Reshaping a minibinder against a Chitinophaga hydrolase

The starting design is a helical minibinder of 65 residues, set against a putative lipid-binding hydrolase from Chitinophaga, or possibly one domain of it. All structures and binding changes described here are computed predictions, not experimental observations.

Target sequence: MITIMHKRYLTGILMAAAFVFSFSSCKKELPVVGNTAVVKMAGTWWVTMSLNGAPQLAGKHAKINTFNATADDGKELWIQDTGDLGFGFQSKANVNLADLTFTATNAKDVNSAATVTITAGKVFTGQGKSKGGHVTDSIYMELQISSNPGNKYVVSGILRTKFDEDDY

Starting binder sequence: QSLKEIIKELIKKYPNDPKKLAQEVRKVGGEEEVIKVLREIEKEYKDDKLDLNIAQAVMYIVEQQ

This is the structural model for those sequences.
């Protein structure tokens, strides 16, 4: 009686071990996270814009993107407004990775004859708080577009999280 | 037809749609492989619009899991 029960338990343990090995062999290949030089400054950002302290766009949040230039040399970053800020600019900025700052001086817009000037651009790691209360990064910049001469916009906000409750 | 030639044709097909470009290149190769080829193609051309399109496509590939 005891000997028969012992053999049944050993057989069950062996089959369970084989099952675990089968699951381990079926792992998905994880996506390669692009290990770009500017990864700490890249993403989609929820920002607001003001002019001389006055909210623009009725205070609505806009999405902007920052991402690595294809050369991946740690010296350049794409800054992109696809239309939410109202400009539609796409321009390269100069990066300082030591302090996570970025600047542009009359940088060409890919989409127009306009130029983009960015001063005081900075990413603040872990200093943002999402709509739903998650810790995230924050961004700040001062933006001038040659098509709107004399206007210096403050653009600031937080790095978009993966959580749906955090989207505006 | 090499993977690089396939991806060059996809770039020509979607010159202003980096999200669609990202989706289509992932159908023809693994993530690491297509990102490497996209960067090689950009190095051959010194064009800001191409750089923008490829760089943003790479961003979409990396962010999609």
């Amino acid at each position: 009686m005891i000997t028969i029960m012992h053999k049944r338990y050993l057989t069950g343990i062996l089959m369970a071990a084989a099952f675990v090995f089968s699951f381990s062999s079926c792992k998905k290949e994880l996506p390669v996270v692009g290990n770009t030089a500017v990864v700490k400054m890249a993403g989609t950002w929820w920002v607001t814009m003001s002019l001389n302290g006055a909210p623009q766009l009725a205070g609505k949040h806009a999405k902007i993107n920052t991402f690595n230039a294809t050369a991946d040399d740690g010296k350049e970053l794409w800054i992109q407004d696809t239309g939410d800020l109202g400009f539609g600019f796409q321009s390269k900025a100069n990066v300082n990775l030591a302090d996570l700052t970025f600047t542009a001086t009359n940088a060409k817009d890919v989409n127009s004859a306009a130029t983009v000037t960015i001063t005081a651009g900075k990413v603040f790691t872990g200093q943002g708080k999402s709509k739903g209360g998650h810790v995230t990064d924050s961004i700040y910049m001062e933006l001038q577009i040659s098509s709107n001469p004399g206007n210096k916009y403050v653009v600031s906000g937080i790095l978009r999280t993966k959580f749906d409750e955090d989207d505006y | 037809q090499s993977l690089k030639e396939i991806i060059k044709e996809l770039i020509k097909k979607y010159p202003n749609d980096p999200k669609k470009l990202a989706q289509e290149v992932r159908k023809v190769g693994g993530e690491e492989e297509v990102i490497k080829v996209l960067r090689e193609i950009e190095k051959e051309y010194k064009d800001d619009k191409l750089d923008l399109n490829i760089a943003q496509a790479v961003m979409y590939i990396v962010e999609q899991q």

The binder's fourth helix lies across target strands and loops. Its L52 rests on the target's F67, W78, Q90 and V110, while A55, Q56 and M59 also lean on F67. Binder D51 hydrogen-bonds to target T70, and both D48 and D51 form salt bridges with target K92. From the third helix, R39 and E42 reach T70. Each step is compared with the reference, the best design so far, which is initially this one.

If we replace A with I at position 55, the model predicts looser binding. Alanine sits against the target's F67, whereas the isoleucine variant cannot be placed reliably. A branched side chain may be too bulky here, and we keep the starting design.

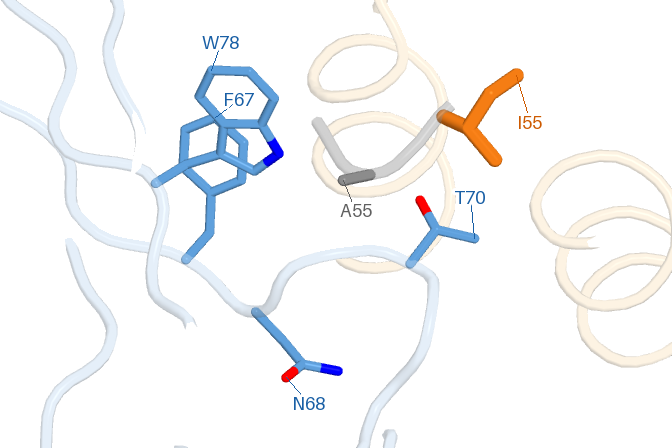
A to I at position 55, overlaid on the earlier pose near target F67, N68, T70 and W78, with the old side chain gray, the new one orange and target residues blue. Dashes in these pictures mark polar contacts in a single prediction; some don't hold up in repeat predictions, and the text doesn't count them.

Changing A to G at position 55 is expected to raise affinity. The pose shifts, and the contact with F67 gives way to a backbone hydrogen bond with target N68. Glycine usually destabilizes a helix, but here the absence of a side chain probably lets the target's loop come closer. This variant becomes the reference.

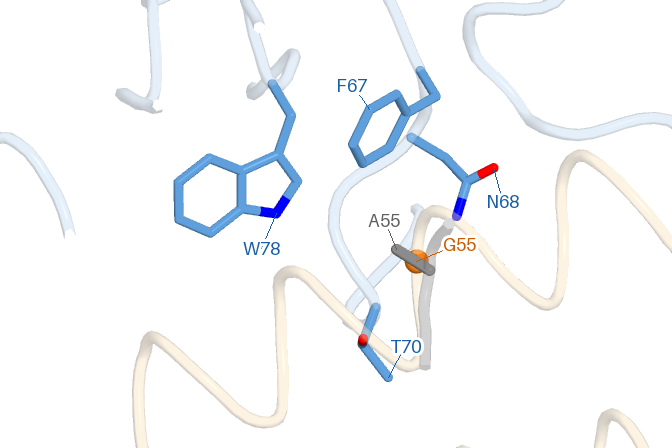
A to G at position 55, beside target F67, N68, T70 and W78.

With N to D at position 16 and E to Q at position 63, predicted binding far surpasses that of the reference. Loop position 16 makes no lasting target contact either way. Q63 settles against target V33, which E63 did not, perhaps because a neutral amide suits a nonpolar neighbor better than a charge does. Yet hydrogen bonds from binder D51 to W78 and from Q56 to Q80 disappear, so the contacts hardly explain the size of the gain. Both replacements enter the reference, with their separate effects unknown.

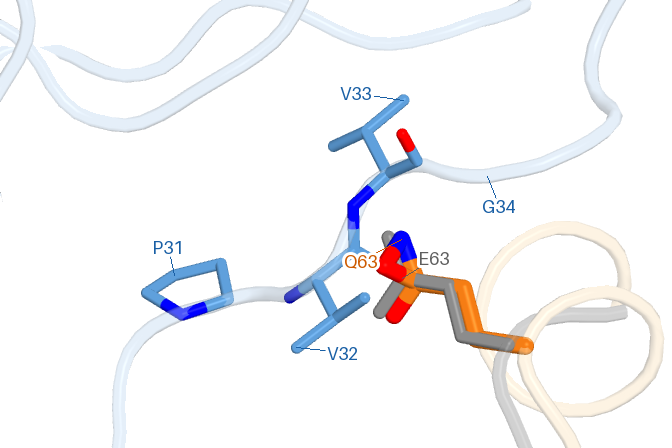
E to Q at position 63 near target V32, V33 and G34, with the old binder overlaid on the new pose.

The computed result of I to N at position 54 is a large decrease in binding. Isoleucine lies against target T70, and with asparagine no dependable arrangement emerges. This part of the fourth helix seems to need a hydrophobic side chain, so I54 stays.

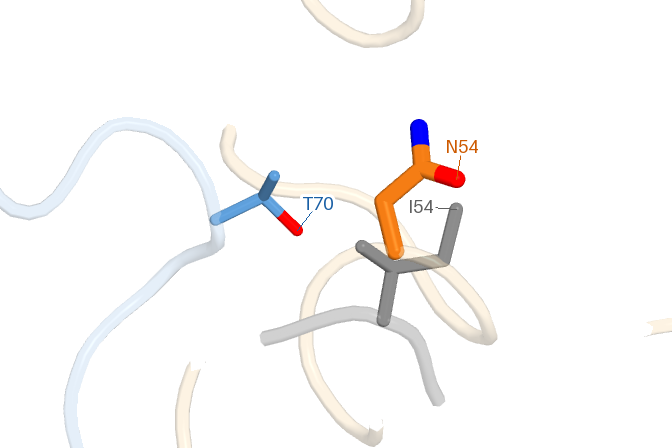
I to N at position 54, overlaid on the earlier pose beside target T70.

Once we change E to R at position 42 and D to I at position 48, the binder is predicted to grip far more loosely. R42 adds hydrogen bonds to target N68, and I48 meets W78 and V110, but the salt bridges from D48 to K92 and K108 are gone. The binder also shifts, losing R39's hold on T70 and a backbone hydrogen bond from D51 to that residue. The new contacts apparently cannot compensate, and the pair is dropped.

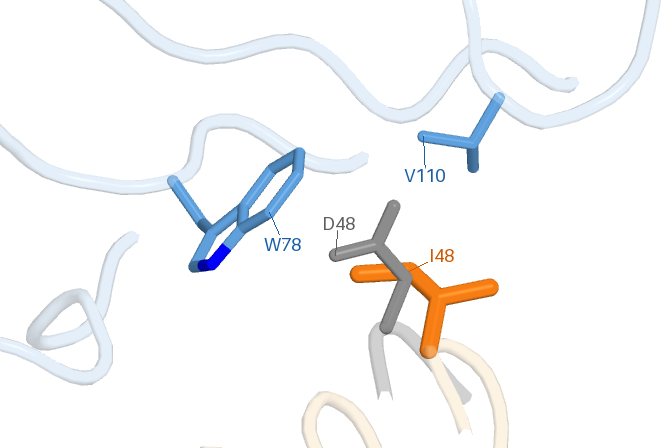
D to I at position 48 near target W78 and V110, with the old binder overlaid on the new pose.

With K to R at position 19 and R to K at position 39, the modelled interface binds much worse. Position 19, in the second helix, stays clear of the target. R39 had hydrogen-bonded to the backbone of T70, whereas K39 only grazes N35, T36 and D72 in a shifted pose. Regaining the bonds to W78 and Q80 does not rescue the variant, which we discard. Lysine preserves the charge, so arginine's reach and broad hydrogen-bonding group may be what matters.

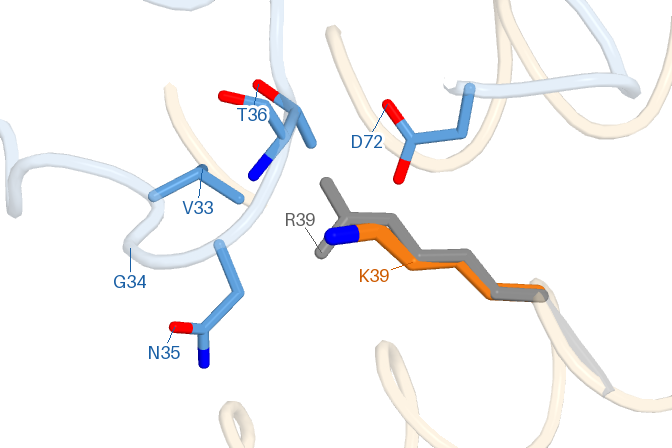
R to K at position 39 near target N35, T36 and D72, with the old binder overlaid on the new pose.

If we introduce D to E at position 48 and M to N at position 59, we can expect much looser binding. The model finds no trustworthy placement. Glutamate lengthens the acid that pairs with target K92 and K108, and asparagine puts a short polar group where methionine covered F67. Either could be responsible, and neither is kept.

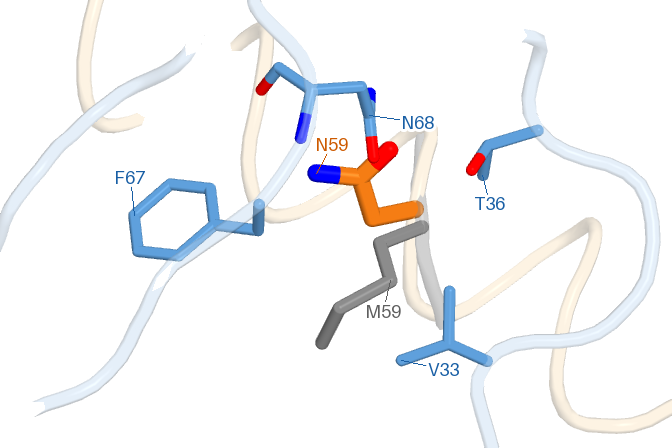
M to N at position 59, overlaid on the earlier pose near target V33, T36, F67 and N68.

Changing V to I at position 58 is expected to lower affinity sharply. Valine only brushes target N68, yet one extra carbon leaves the docking uncertain. Crowding one helical turn from G55 is plausible, though so light a contact does not establish the cause. The reference retains valine.

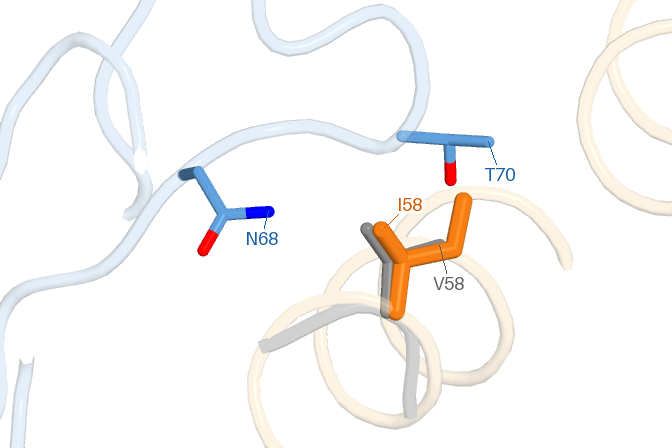
V to I at position 58, overlaid on the earlier pose beside target N68 and T70.

With K to Q at position 49 and Q to H at position 63, predicted binding trails the reference badly. K49 skims target V110 and Q63 rests on V33, but the variant has no well-defined position on the target. The lost charge or the stiffer ring could contribute, and we set both aside.

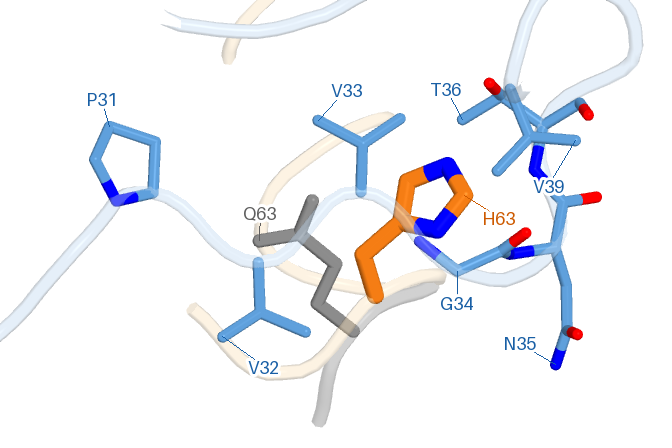
Q to H at position 63, overlaid on the earlier pose near target V32, V33 and G34.

For E to A at position 42 with M to L at position 59, the computed change is a steep fall in binding. A42 scarcely reaches target T70, and L59 lies on G43 and N65 instead of F67. As the binder moves, K43 and D51 pack against T70, but R39 and D51 each lose a hydrogen bond to it. Both sets of losses also accompanied the earlier variant with R42 and I48 at the T70 loop, suggesting that its precise engagement matters. The reference stands.

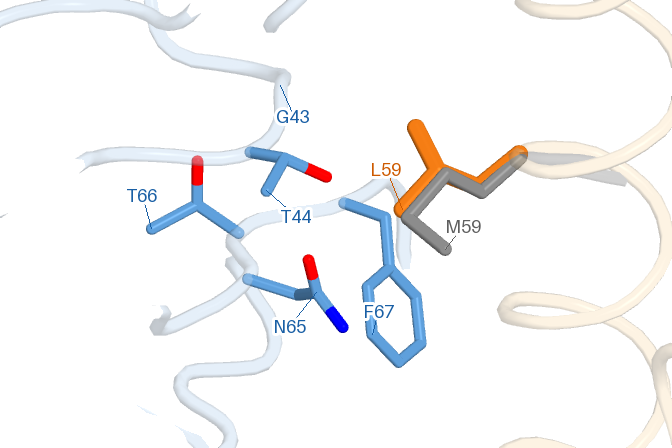
M to L at position 59 near target G43, N65 and F67, with the old binder overlaid on the new pose.

Once Q becomes V at position 56 and V becomes Y at position 62, the predicted grip is far looser. In the reference, Q56 lies on target F67 and V62 on N35, but the variant cannot be positioned with confidence. Valine is short and less suited to a helix, while tyrosine may crowd the target's loop. Neither goes forward.

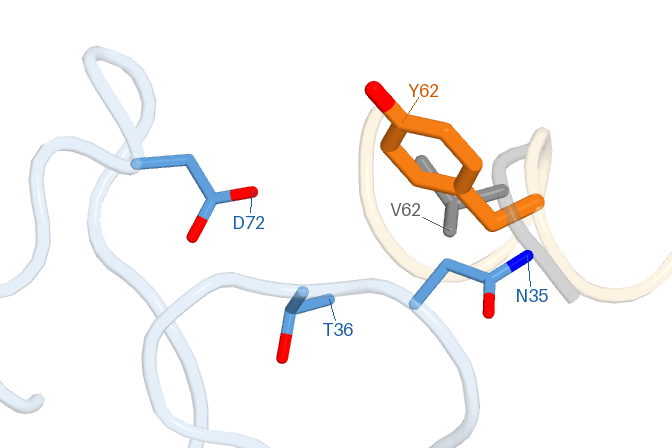
V to Y at position 62, overlaid on the earlier pose near target N35, T36 and D72.

With G to N at position 55 and Q to E at position 63, the interface is modelled to bind much worse. No reliable complex results, so the pair is rejected. Asparagine adds bulk where the glycine backbone now bonds to both N68 and T70, and glutamate restores a charge beside target V33. Both readings agree with earlier steps, but the effects cannot be separated.

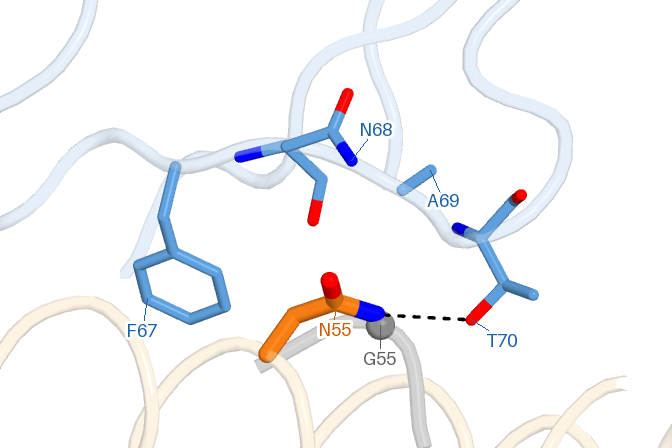
G to N at position 55, beside target F67, N68, A69 and T70.

If we replace M with P at position 59, the prediction is much looser binding. The placement becomes doubtful, and we keep methionine. Proline lacks the reach with which methionine covers target F67, and its missing backbone amide hydrogen probably disrupts the main binding helix.

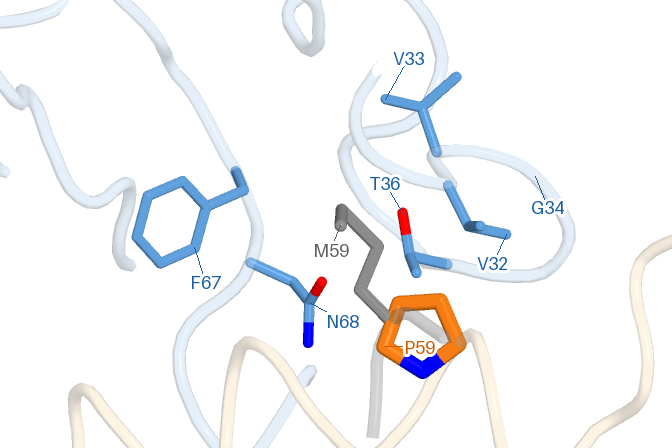
M to P at position 59, near target V33, T36, F67 and N68.

Together, L to F at position 38 and Q to V at position 56 are expected to reduce affinity greatly. L38, in the third helix, is at the fringe of target T70, while Q56 contacts F67. The variant yields no dependable pose and is dropped. Valine at 56 has now appeared in two such variants, which casts suspicion on it without isolating it.

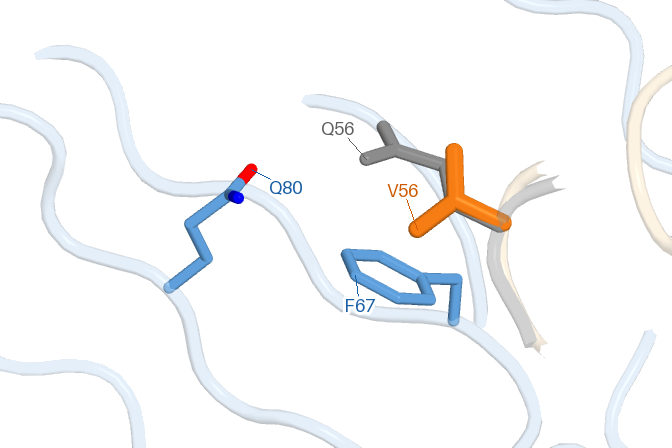
Q to V at position 56, overlaid on the earlier pose beside target F67 and Q80.

With L to Q at position 52 and Q to L at position 56, predicted binding falls far short of the reference. Composition is unchanged, but the model can no longer seat the binder securely. Leucine at 52 covers target F67, W78 and Q90, and a polar amide is probably a poor partner for the two aromatic rings. The change at 56 may also contribute, and the swap is not retained.

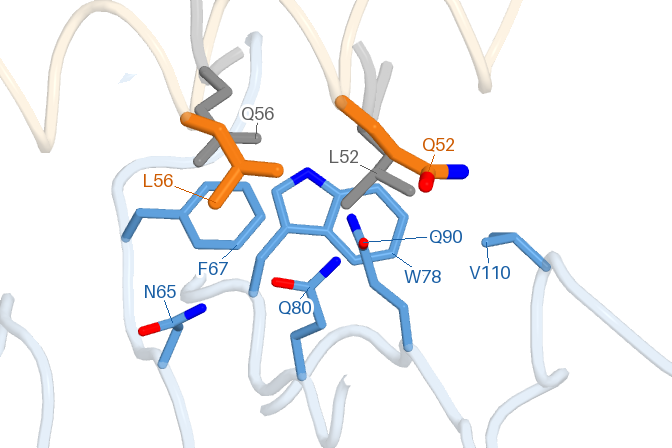
L to Q at position 52 and Q to L at position 56, near target F67, W78, Q80 and Q90.

The computed effect of K to E at position 49 with M to I at position 59 is a large loss of binding. One reverses a charge near target V110, and the other puts a branched side chain where flexible methionine lay on F67. With no credible pose to inspect, we cannot apportion the loss. The reference is unchanged.

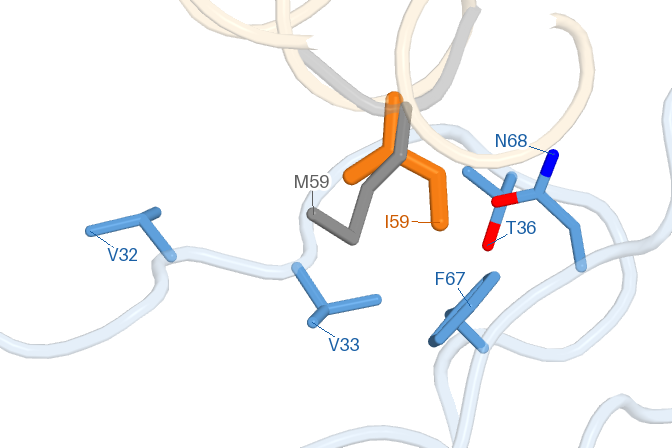
M to I at position 59, overlaid on the earlier pose near target V33, T36, F67 and N68.

Once we make D to S at position 48 and Q to T at position 63, the binder is expected to hold on far more weakly. Serine cannot form salt bridges with target K92 and K108, and threonine has less reach toward V33. These explanations are tentative because the docking is unresolved, and both replacements are discarded.

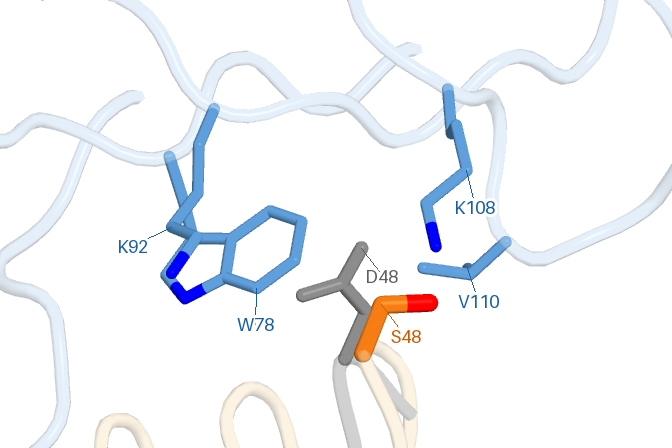
D to S at position 48, overlaid on the earlier pose near target W78, K92, K108 and V110.

With L to F at position 38 and I to L at position 54, the modelled interface binds better. The contacts offer little explanation: F38 still just grazes target T70, and L54 lies against it as I54 did. Both positions remain hydrophobic, and improved packing between the binder's helices is one possibility. The pair joins the reference. Since F38 is acceptable in this setting, V56 looks the likelier cause of the earlier loss.

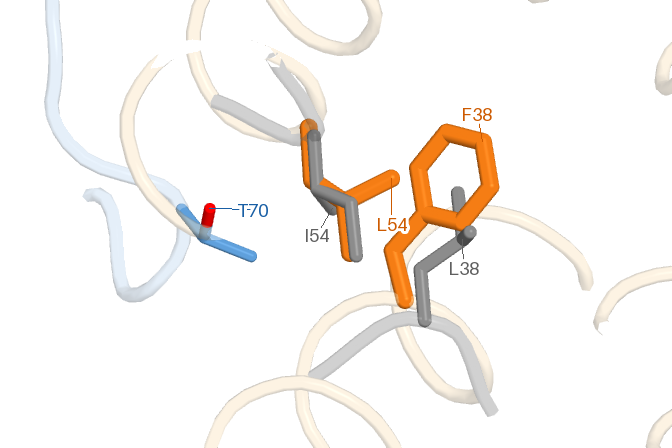
I to L at position 54 and L to F at position 38, beside target T70.

If we introduce L to Y at position 52 and Q to W at position 64, the model predicts looser binding. Y52 keeps leucine's contacts with target F67, W78 and Q90 and adds a hydrogen bond to Q80. W64, in the binder's tail, brushes V32, V33 and G34, where glutamine had no lasting contact, and binder K49 gains a bond to N111. The added contacts do not account for the decline, and we keep the reference.

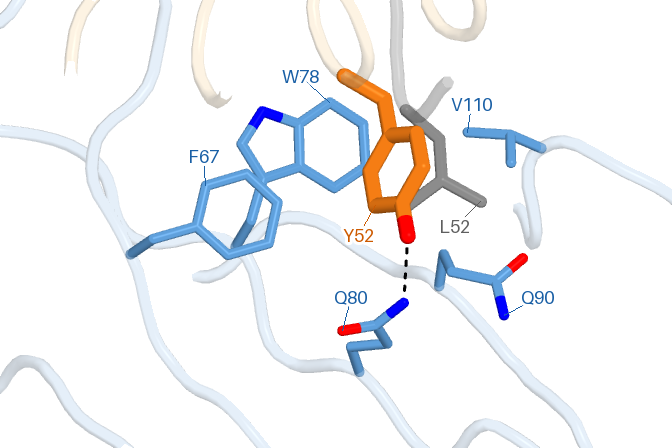
L to Y at position 52, among target F67, W78, Q80, Q90 and V110.

The best design overall therefore carries D16, F38, L54, G55 and Q63. It has a confidently modelled interface and is predicted to bind far better than the starting design.

Final binder sequence: QSLKEIIKELIKKYPDDPKKLAQEVRKVGGEEEVIKVFREIEKEYKDDKLDLNLGQAVMYIVQQQ

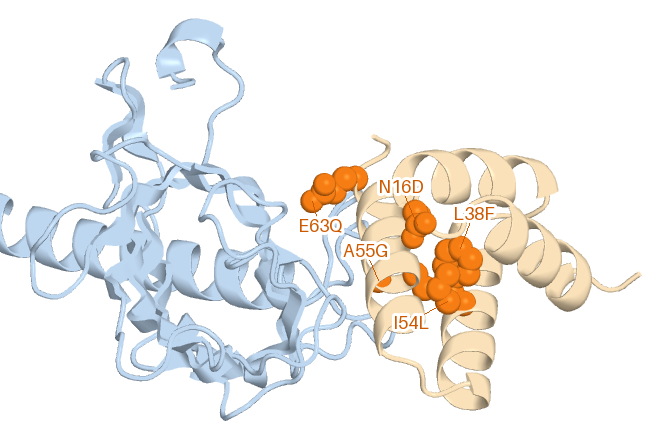
The final complex, with the target pale blue, the binder pale orange and side chains that differ from the start as orange spheres.

Against this target, the predictions favor a helix that fits closely against the loop bearing N68 and T70. Glycine suits binder position 55, whose backbone bonds to both. Around target T70, the favored arrangement has a hydrophobic residue at 54, arginine at 39 and glutamate at 42, with R39 bonding to the backbone of neighboring A71 in the final model. D51 links T70 to a salt bridge with K92, despite lying near the like charge of target E76. The aromatic patch of F67 and W78 is best served by leucine at 52, with the flexible Q56 and M59 also covering F67, and valine at 62 meets the loop at G34 and N35.

The predictions also lean toward keeping D48, K49 and a neutral glutamine at 63, although these were only changed in pairs, and neither D48 nor Q63 is among the final model's main contacts. They disfavor added bulk at 55 or 58, asparagine at 54, proline at 59, and shifts that pull R39 away from the T70 loop. Extra contacts alone do not ensure better predicted binding; preserving the close fit at that loop appears to matter more.